# Side-chain replacements in a minibinder against phenylglyoxylate dehydrogenase subunit gamma

Target, from NADH-dependent phenylglyoxylate dehydrogenase subunit gamma: MAQFSRGLLAAGFGGQGILTLGQLVAYTAMNEGRFVTWIPSYGPEMRGGTANCSVVVSDAEIASPVVNHADAVVIMNQPSLEKFEKMVKPGGVLIYNSDLVTYKNPRTDVKVIPVPANSAAAEMGNDKVANVIALGALAEATDLMKPETCLETLKEKLGKKKAQLLELNINAFARGREIARNASR

Starting minibinder, 70 residues: MYYVSIKAPGSKNSPSFPVENEEQAKKVKEEIEEKIAKGEPVFKVSISDDEEQEIIYRGSGPLIIYVDER

Predicted starting complex, target first:
């Protein structure tokens, strides 16, 4: 019997919302009735304030919350590329913030998706949604979660905020999905 | 600086996060162990007087929670 199990590593600087991105993936998995773990980690310092998280999503009980070889990696800054690029499985997905990360020699055995998350957030008038744009790209490019469940989870976790902010996050998610679809052609 | 680390058997990497001092790190280790034993999938631990760290764990495999100084 085939078992569904996926590992995600998401990494960046603190303040880029990378931990929140991972939490939203984890909450989406719970809303889909799956087993999930989300564990944050902070390095002793790849330039101060670095953070990452490990997310495991599975139809079966999870033996280890540690992701050594990920099905997907989200990279939001240059130091995280250097550390985590090698941890994506062949056939996996690597999403990176192309506004802050230069990826000169991209791996050819994974699907590499550049996301200009900061520029796209700026076009929407709020730089704080860059992580939601990346989340949308992740939802579109992978089978970690259903994009519609992820959107409903996003609304649930942000639903007590002002309607303008909620609508902005909905649109940011959709923009991220569009970016990922266009990168695939 | 003191860190609380979460290790799974056979893994080479251990997610870790900083805690203010040694006594708080020991309390955090015990709190993680207690909350995992209770089966609470989403829980928070106090890493200082005014900061909390969320952990989401809905797994059943053996874990080692340890404290180290770095």
């Amino acid at each position: 019997m085939a078992q569904f199990s996926r590992g995600l590593l998401a990494a960046g600087f603190g303040g880029q919302g990378i931990l929140t991105l991972g939490q939203l993936v984890a909450y989406t998995a719970m809303n889909e009735g799956r087993f999930v773990t989300w564990i944050p980690s902070y390095g002793p310092e790849m330039r101060g304030g670095t953070a990452n998280c490990s997310v495991v999503v599975s139809d079966a009980e999870i033996a280890s919350p540690v992701v050594n070889h990920a099905d997907a990696v989200v990279i939001m800054n240059q130091p995280s590329l250097e550390k985590f690029e090698k941890m994506v499985k062949p056939g996996g997905v690597l999403i990176y913030n192309s506004d802050l990360v230069t990826y000169k020699n991209p791996r050819t055995d994974v699907k590499v998706i550049p996301v200009p998350a900061n520029s796209a957030a700026a076009e929407m008038g709020n730089d704080k949604v860059a992580n939601v744009i990346a989340l949308g790209a992740l939802a579109e490019a992978t089978d970690l979660m259903k994009p519609e469940t992820c959107l409903e989870t996003l609304k649930e976790k942000l639903g007590k905020k002002k309607a303008q902010l909620l609508e902005l996050n909905i649109n940011a998610f959709a923009r991220g999905r569009e970016i990922a679809r266009n990168a695939s052609r | 600086m003191y860190y609380v680390s979460i290790k799974a058997p056979g893994s080479k990497n251990s997610p870790s996060f900083p805690v203010e001092n040694e006594e708080q790190a020991k309390k955090v280790k015990e709190e993680i162990e207690e909350k995992i034993a209770k089966g609470e999938p989403v829980f928070k631990v106090s890493i200082s007087d005014d900061e909390e760290q969320e952990i989401i764990y809905r797994g059943s495999g053996p874990l080692i929670i340890y404290v180290d100084e770095r």

The site centered on the target strand from Phe35 to Ser41, flanked by a helix carrying Gln23, Tyr27 and Met30 and by loops around Tyr42 and from Glu61 to Val66. The binder's fourth strand paired with that target strand, while its second strand met target Ser41 and Tyr42. All structures and binding outcomes were computed, and none was measured. Each design was made from, and compared with, the best one so far, called the working design.

## 1. Arg58Ala

The Arg58Ala variant was predicted to bind more strongly than the starting design. In the binder's fourth strand, alanine kept both the packing against target Phe35 and the backbone hydrogen bond with Val36. The long, charged side chain thus appeared dispensable, although the contacts did not explain the gain. Ala58 was carried forward.

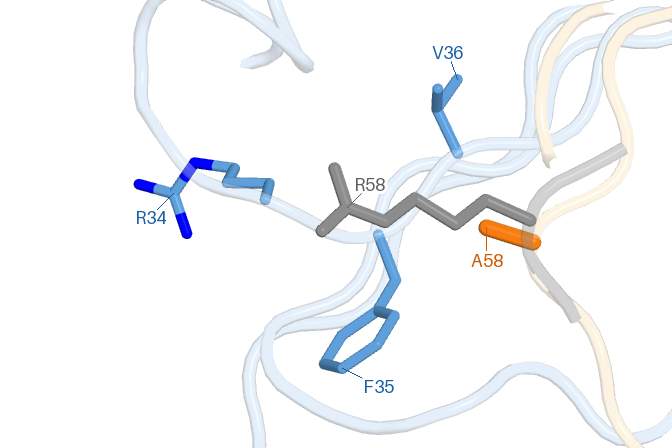
Arg58Ala beside target Arg34, Phe35 and Val36, with the old side chain gray, the new one orange and target residues blue. Dashes in these pictures mark polar contacts in a single prediction; a bond that most other predictions lack is treated as absent in the text.

## 2. Phe17Tyr/Ser60Lys

Phe17Tyr/Ser60Lys rendered the binder a far weaker predicted partner, with no reliable placement on the target. Binder Phe17 had rested on target Tyr42, and loop residue Ser60 had hydrogen-bonded to target Glu61 and Ile62. Either the added hydroxyl or the long lysine could have disturbed these contacts. Neither was kept.

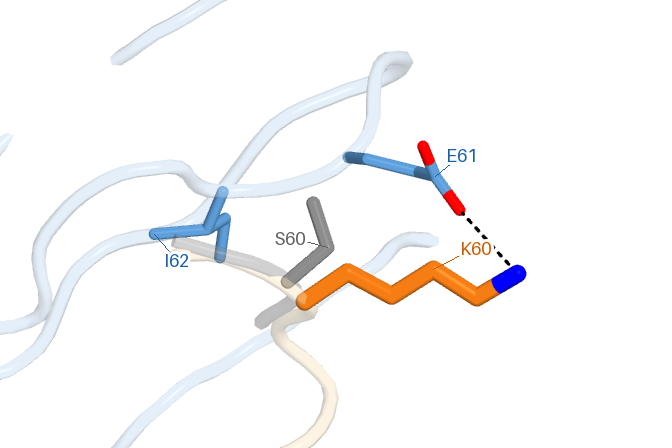
Ser60Lys near target Glu61 and Ile62.

## 3. Glu54Asp

Glu54Asp greatly destabilized the modelled complex, leaving its arrangement uncertain. From the binder's fourth strand, Glu54 had hydrogen-bonded to Gln23 and Tyr27 on the target helix and packed against Trp38. Aspartate has the same charge but is one methylene shorter, suggesting that reach mattered. Glu54 stayed.

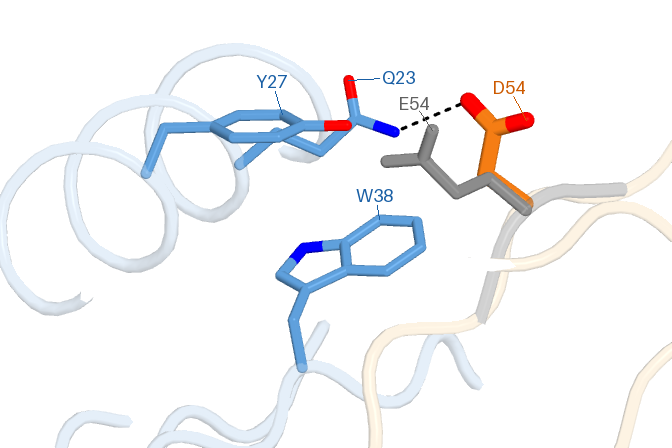
Glu54Asp with target Gln23, Tyr27 and Trp38.

## 4. Ile56Ala

The Ile56Ala binder was computed to bind more weakly than the working design. Isoleucine, also in the fourth strand, had packed among target Tyr27, Met30, Val36 and Trp38. Alanine preserved the backbone pairing with Trp38 but packed only against that residue and Thr37. It probably left the hydrophobic space between helix and strand underfilled, and it was dropped.

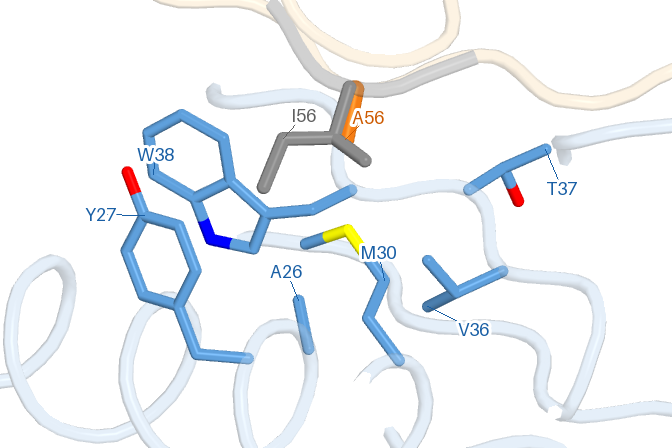
Ile56Ala among target Tyr27, Met30, Val36, Thr37 and Trp38.

## 5. Ser14Asn/Ser16Trp/Ile56Trp

Ser14Asn/Ser16Trp/Ile56Trp was expected to lower affinity sharply, and no dependable complex emerged. Binder Ser14 had only grazed target Ser41, whereas Ser16 had bonded through its backbone to Ser41 and Tyr42. Tryptophan may have overfilled the space around binder position 56, but the three effects could not be separated. All were discarded.

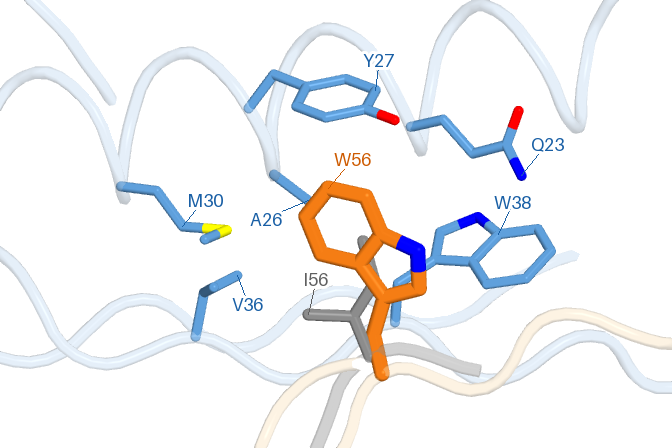
Ile56Trp near target Gln23, Tyr27, Met30 and Trp38.

## 6. Ala58Leu/Gly59Lys/Ser60Gln

Ala58Leu/Gly59Lys/Ser60Gln made predicted binding much worse, with the binder's position unresolved. These residues ended the fourth strand and began the following loop, along target Phe35 to Thr37, Glu61 and Ile62. Enlarging all three may have crowded the backbone pairing with Val36 and Ile62. The working design was unchanged.

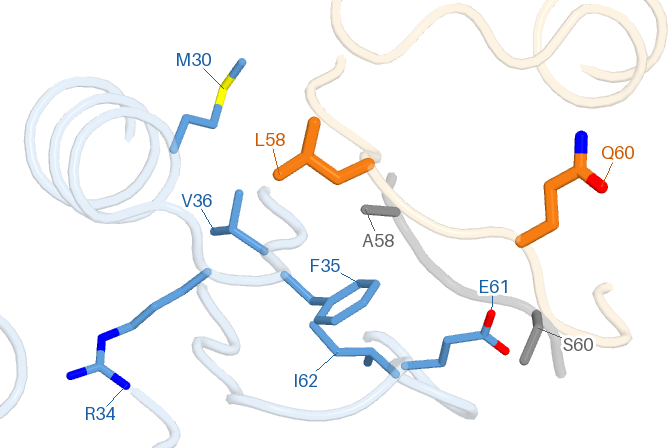
Ala58Leu and Ser60Gln beside target Phe35, Val36, Glu61 and Ile62.

## 7. Ser11Asp

The Ser11Asp variant was predicted to bind far more strongly than the working design. In the loop after the binder's first strand, aspartate retained serine's packing against target Val66 and added a hydrogen bond to Ser64. A carboxylate is a good acceptor for a serine hydroxyl, which plausibly anchored the loop. Asp11 was adopted, although binder Ala58 lost its packing against target Phe35.

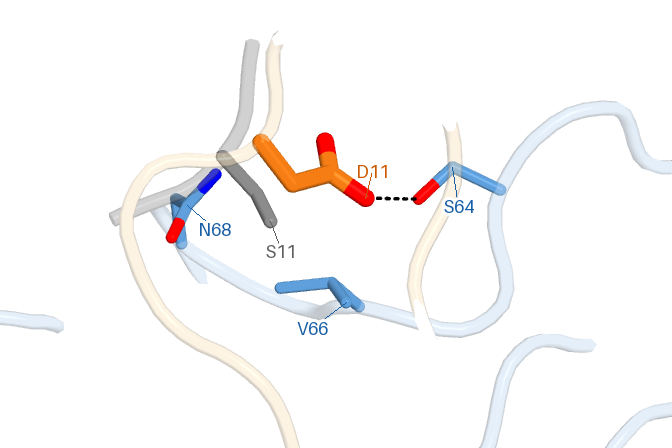
Ser11Asp with target Ser64, Val66 and Asn68.

## 8. Gly59Asn

Gly59Asn left the binder about equally potent in predicted binding. Where glycine had scarcely met target Thr37 and Ile62, asparagine packed against both and hydrogen-bonded to the Ile62 backbone. Binder Ser60 lost its own bond to that backbone, so the exchange may have cancelled out. Gly59 remained.

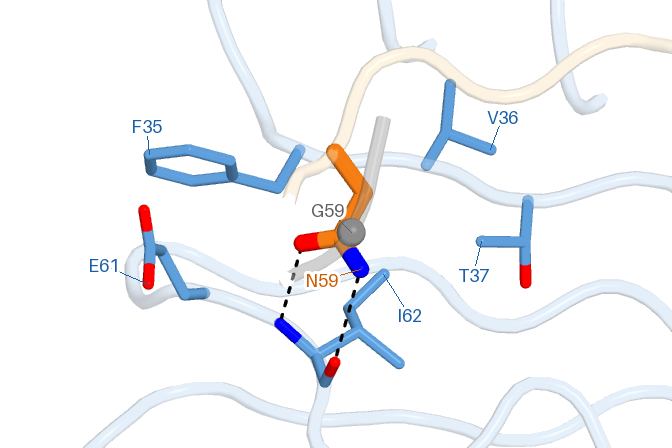
Gly59Asn beside target Thr37, Glu61 and Ile62.

## 9. Ile6Phe

Ile6Phe strongly destabilized the predicted complex. Both side chains packed from the binder's first strand against target Ile39. Binder Ile56 shifted from target Met30 toward Gln23 and Ala26, but the same shift had carried no net penalty in design 8. The contacts therefore left the loss unexplained, though a rigid ring may fit here less well than a branched chain. Ile6 was retained.

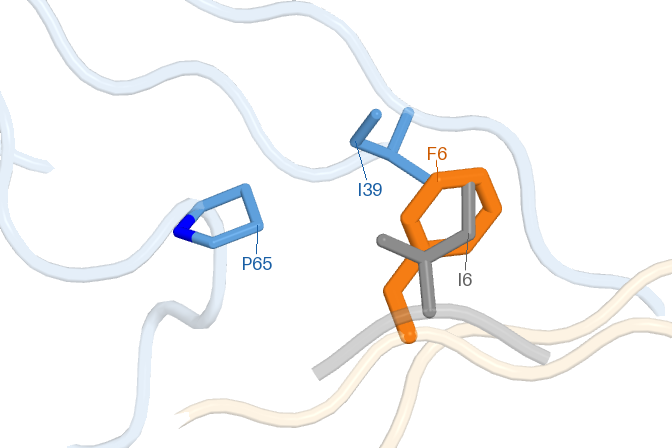
Ile6Phe near target Ile39 and Pro65.

## 10. Gln53Lys

The Gln53Lys binder was modelled as binding much more weakly than the working design. Glutamine, in the fourth strand, had packed against target Pro40. Lysine instead lay against target Tyr42 and hydrogen-bonded to it, while binder Ile56 lost contact with target Met30. The missing Pro40 contact or the added positive charge may have outweighed the hydrogen bond. Lysine was rejected.

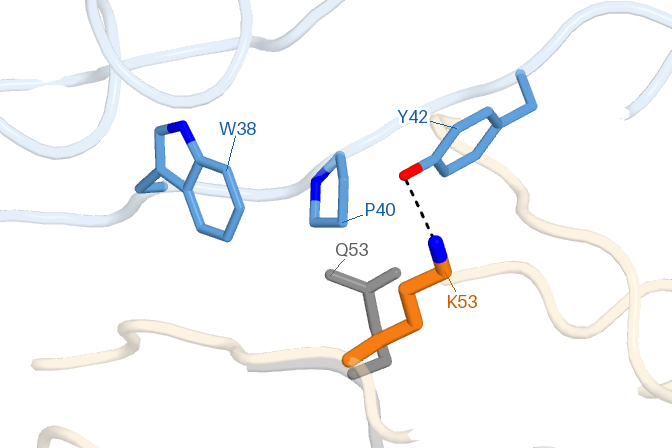
Gln53Lys with target Trp38, Pro40 and Tyr42.

## 11. Asp11Glu/Phe17Met

Asp11Glu/Phe17Met was expected to leave affinity essentially intact. Binder Glu11 kept the contacts with target Ser64 and Val66 and also hydrogen-bonded to Asn68, as did binder Asn13. Methionine took over phenylalanine's packing against target Tyr42. Both positions seemed to tolerate similar chemistry, although opposing effects could have been hidden. The pair was not adopted.

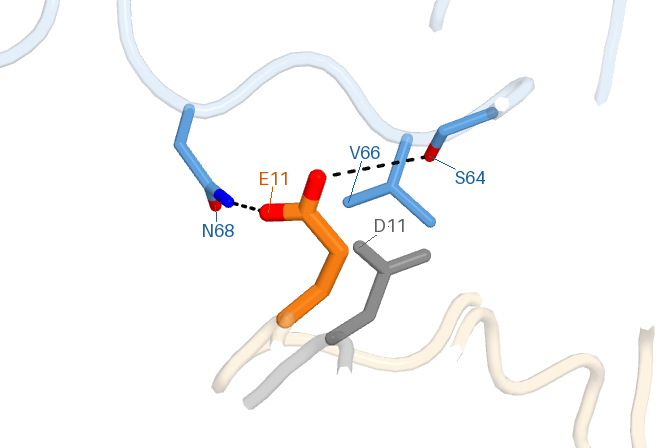
Asp11Glu with target Ser64, Val66 and Asn68.

## 12. Lys7Arg/Ser16Phe

Lys7Arg/Ser16Phe was predicted to improve binding. Binder position 7 only brushed target Val66 with either side chain. Phe16 preserved the second strand's backbone bonds to target Ser41 and Tyr42 and added packing against Tyr42, while binder Tyr3 gained contact with target Pro44. Aromatic packing offered a plausible explanation, but neither replacement was tested alone. Both entered the working design.

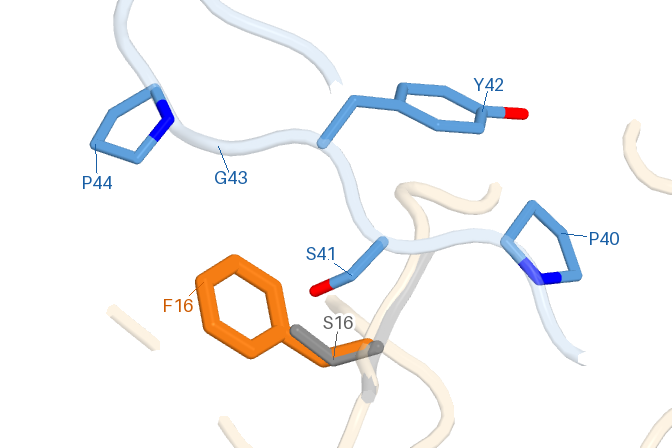
Ser16Phe beside target Ser41, Tyr42, Gly43 and Pro44.

## 13. Ala8Gly/Phe16Ser

The Ala8Gly/Phe16Ser variant was predicted to bind less strongly than the working design. Binder Ala8 had packed against target Ser64, whereas glycine only skimmed that loop. Restoring Ser16 kept the backbone bonds but removed the packing on target Tyr42, and binder Tyr3 left target Pro44. This was consistent with a useful Phe16, though the smaller, more flexible glycine could also have contributed. Neither was kept.

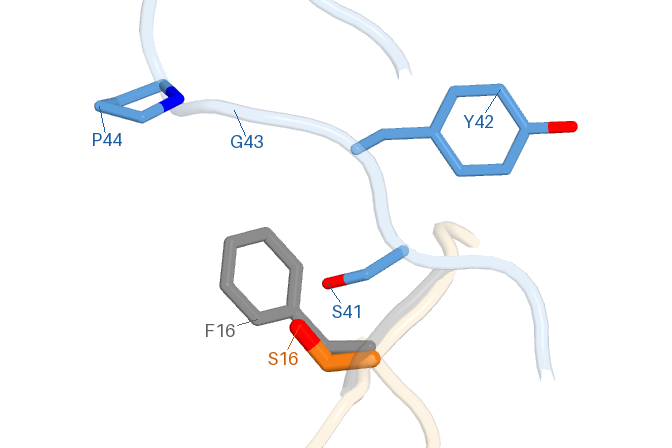
Phe16Ser beside target Ser41, Tyr42, Gly43 and Pro44.

## 14. Ile55Leu/Ile56Arg/Tyr57Phe

Ile55Leu/Ile56Arg/Tyr57Phe rendered the binder far less potent in the prediction, which gave no trustworthy binding arrangement. In the fourth strand, Ile55 had lightly touched target Trp38 to Pro40, and Tyr57 had packed against Thr37 and Pro65. Arg56 brought a long, charged side chain to the hydrophobic patch of target Tyr27, Met30 and Trp38, a likely but unproven cause. All three were discarded.

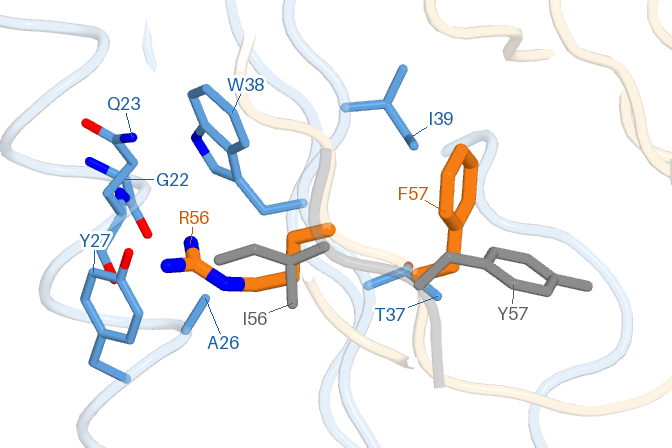
Ile56Arg and Tyr57Phe, laid onto the working design's pose, near target Gln23, Tyr27, Thr37 and Trp38.

## 15. Ala8Gln/Glu54Asp

Ala8Gln/Glu54Asp greatly destabilized the computed complex. Binder Gln8 hydrogen-bonded to target Ser64, while binder Asp11 switched from Ser64 to Asn68. Asp54 still bonded to target Gln23 but no longer to Tyr27, supporting the reach explanation from design 3. Because Glu54Asp had been damaging alone, the effect of Gln8 remained unclear. Neither was carried forward.

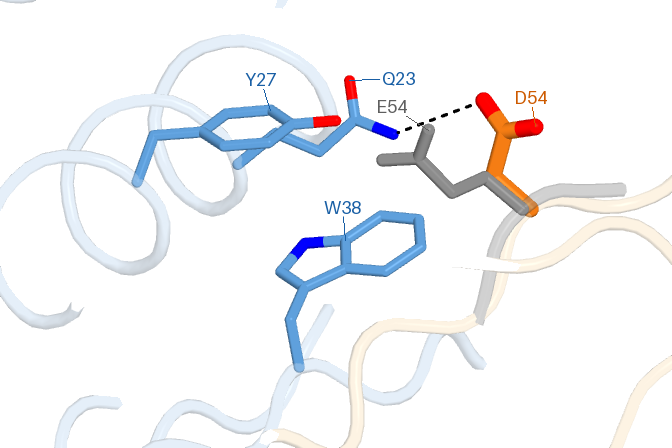
Glu54Asp with target Gln23, Tyr27 and Trp38.

## 16. Pro15Arg/Gly59Asn/Gly61Ser

The Pro15Arg/Gly59Asn/Gly61Ser binder was predicted to bind more strongly than the working design. In the second strand, Arg15 kept proline's packing against target Ile39 and Val66, extended it to Ser41 and Ser54, and hydrogen-bonded to Asn52 and Ser54. Arginine suits such a mixed surface, with an aliphatic stem and a tip that donates hydrogen bonds.

Binder Asn59 and Ser61, the latter replacing a glycine without steady contacts, both bonded to the target Ile62 backbone as binder Ser60 lost that link. Gly59Asn alone had been neutral earlier, which pointed toward Arg15 or Ser61 without isolating either. All three were retained.

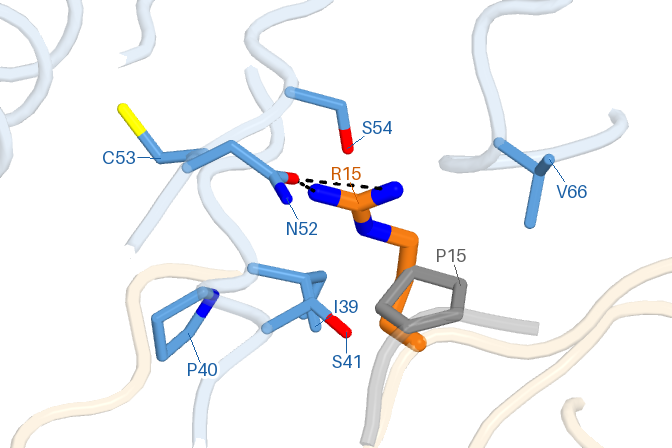
Pro15Arg among target Ile39, Ser41, Asn52, Ser54 and Val66.

## The resulting binder

Design 16 was the best overall: MYYVSIRAPGDKNSRFFPVENEEQAKKVKEEIEEKIAKGEPVFKVSISDDEEQEIIYANSSPLIIYVDER

It carried Lys7Arg/Ser11Asp/Pro15Arg/Ser16Phe/Arg58Ala/Gly59Asn/Gly61Ser. Its interface was modelled with confidence, and its predicted binding was far stronger than that of the starting design.

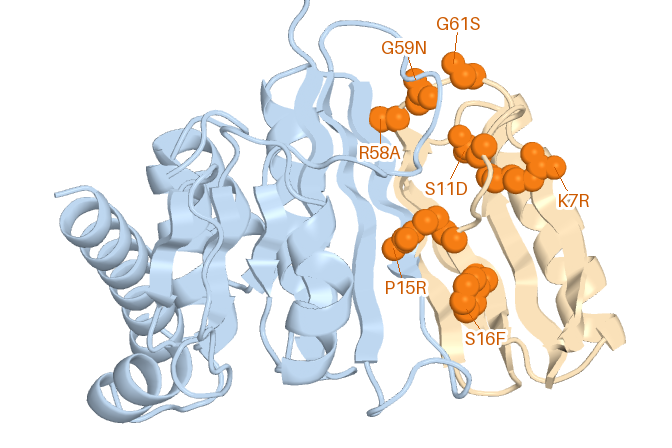
The whole final complex, with the target pale blue, the binder pale orange and side chains that differ from the start as orange spheres.

## What the predictions favored

The predictions favored a binder paired through its backbone with target Val36, Trp38 and Tyr42. Along the fourth strand, they preferred a medium-sized hydrophobic residue at binder position 56, against target Tyr27 and Trp38, and glutamate at 54, long enough to reach both target Gln23 and Tyr27. Neutral glutamine suited position 53, and alanine sufficed at 58.

Elsewhere, they favored a carboxylate at binder position 11 facing target Ser64, isoleucine at 6, and nonpolar packing from 17 onto target Tyr42. Arg15, Phe16 and Ser61 were supported only in combinations, and the final model no longer showed Phe16 packing on Tyr42.

The clearest replacements to avoid were Glu54Asp, Ile56Ala, Ile6Phe and Gln53Lys. Tryptophan or arginine at 56 and enlargement across 58 to 60 also accompanied large predicted losses, though only in combined replacements. Added hydrogen bonds did not reliably help, particularly when they displaced an existing contact.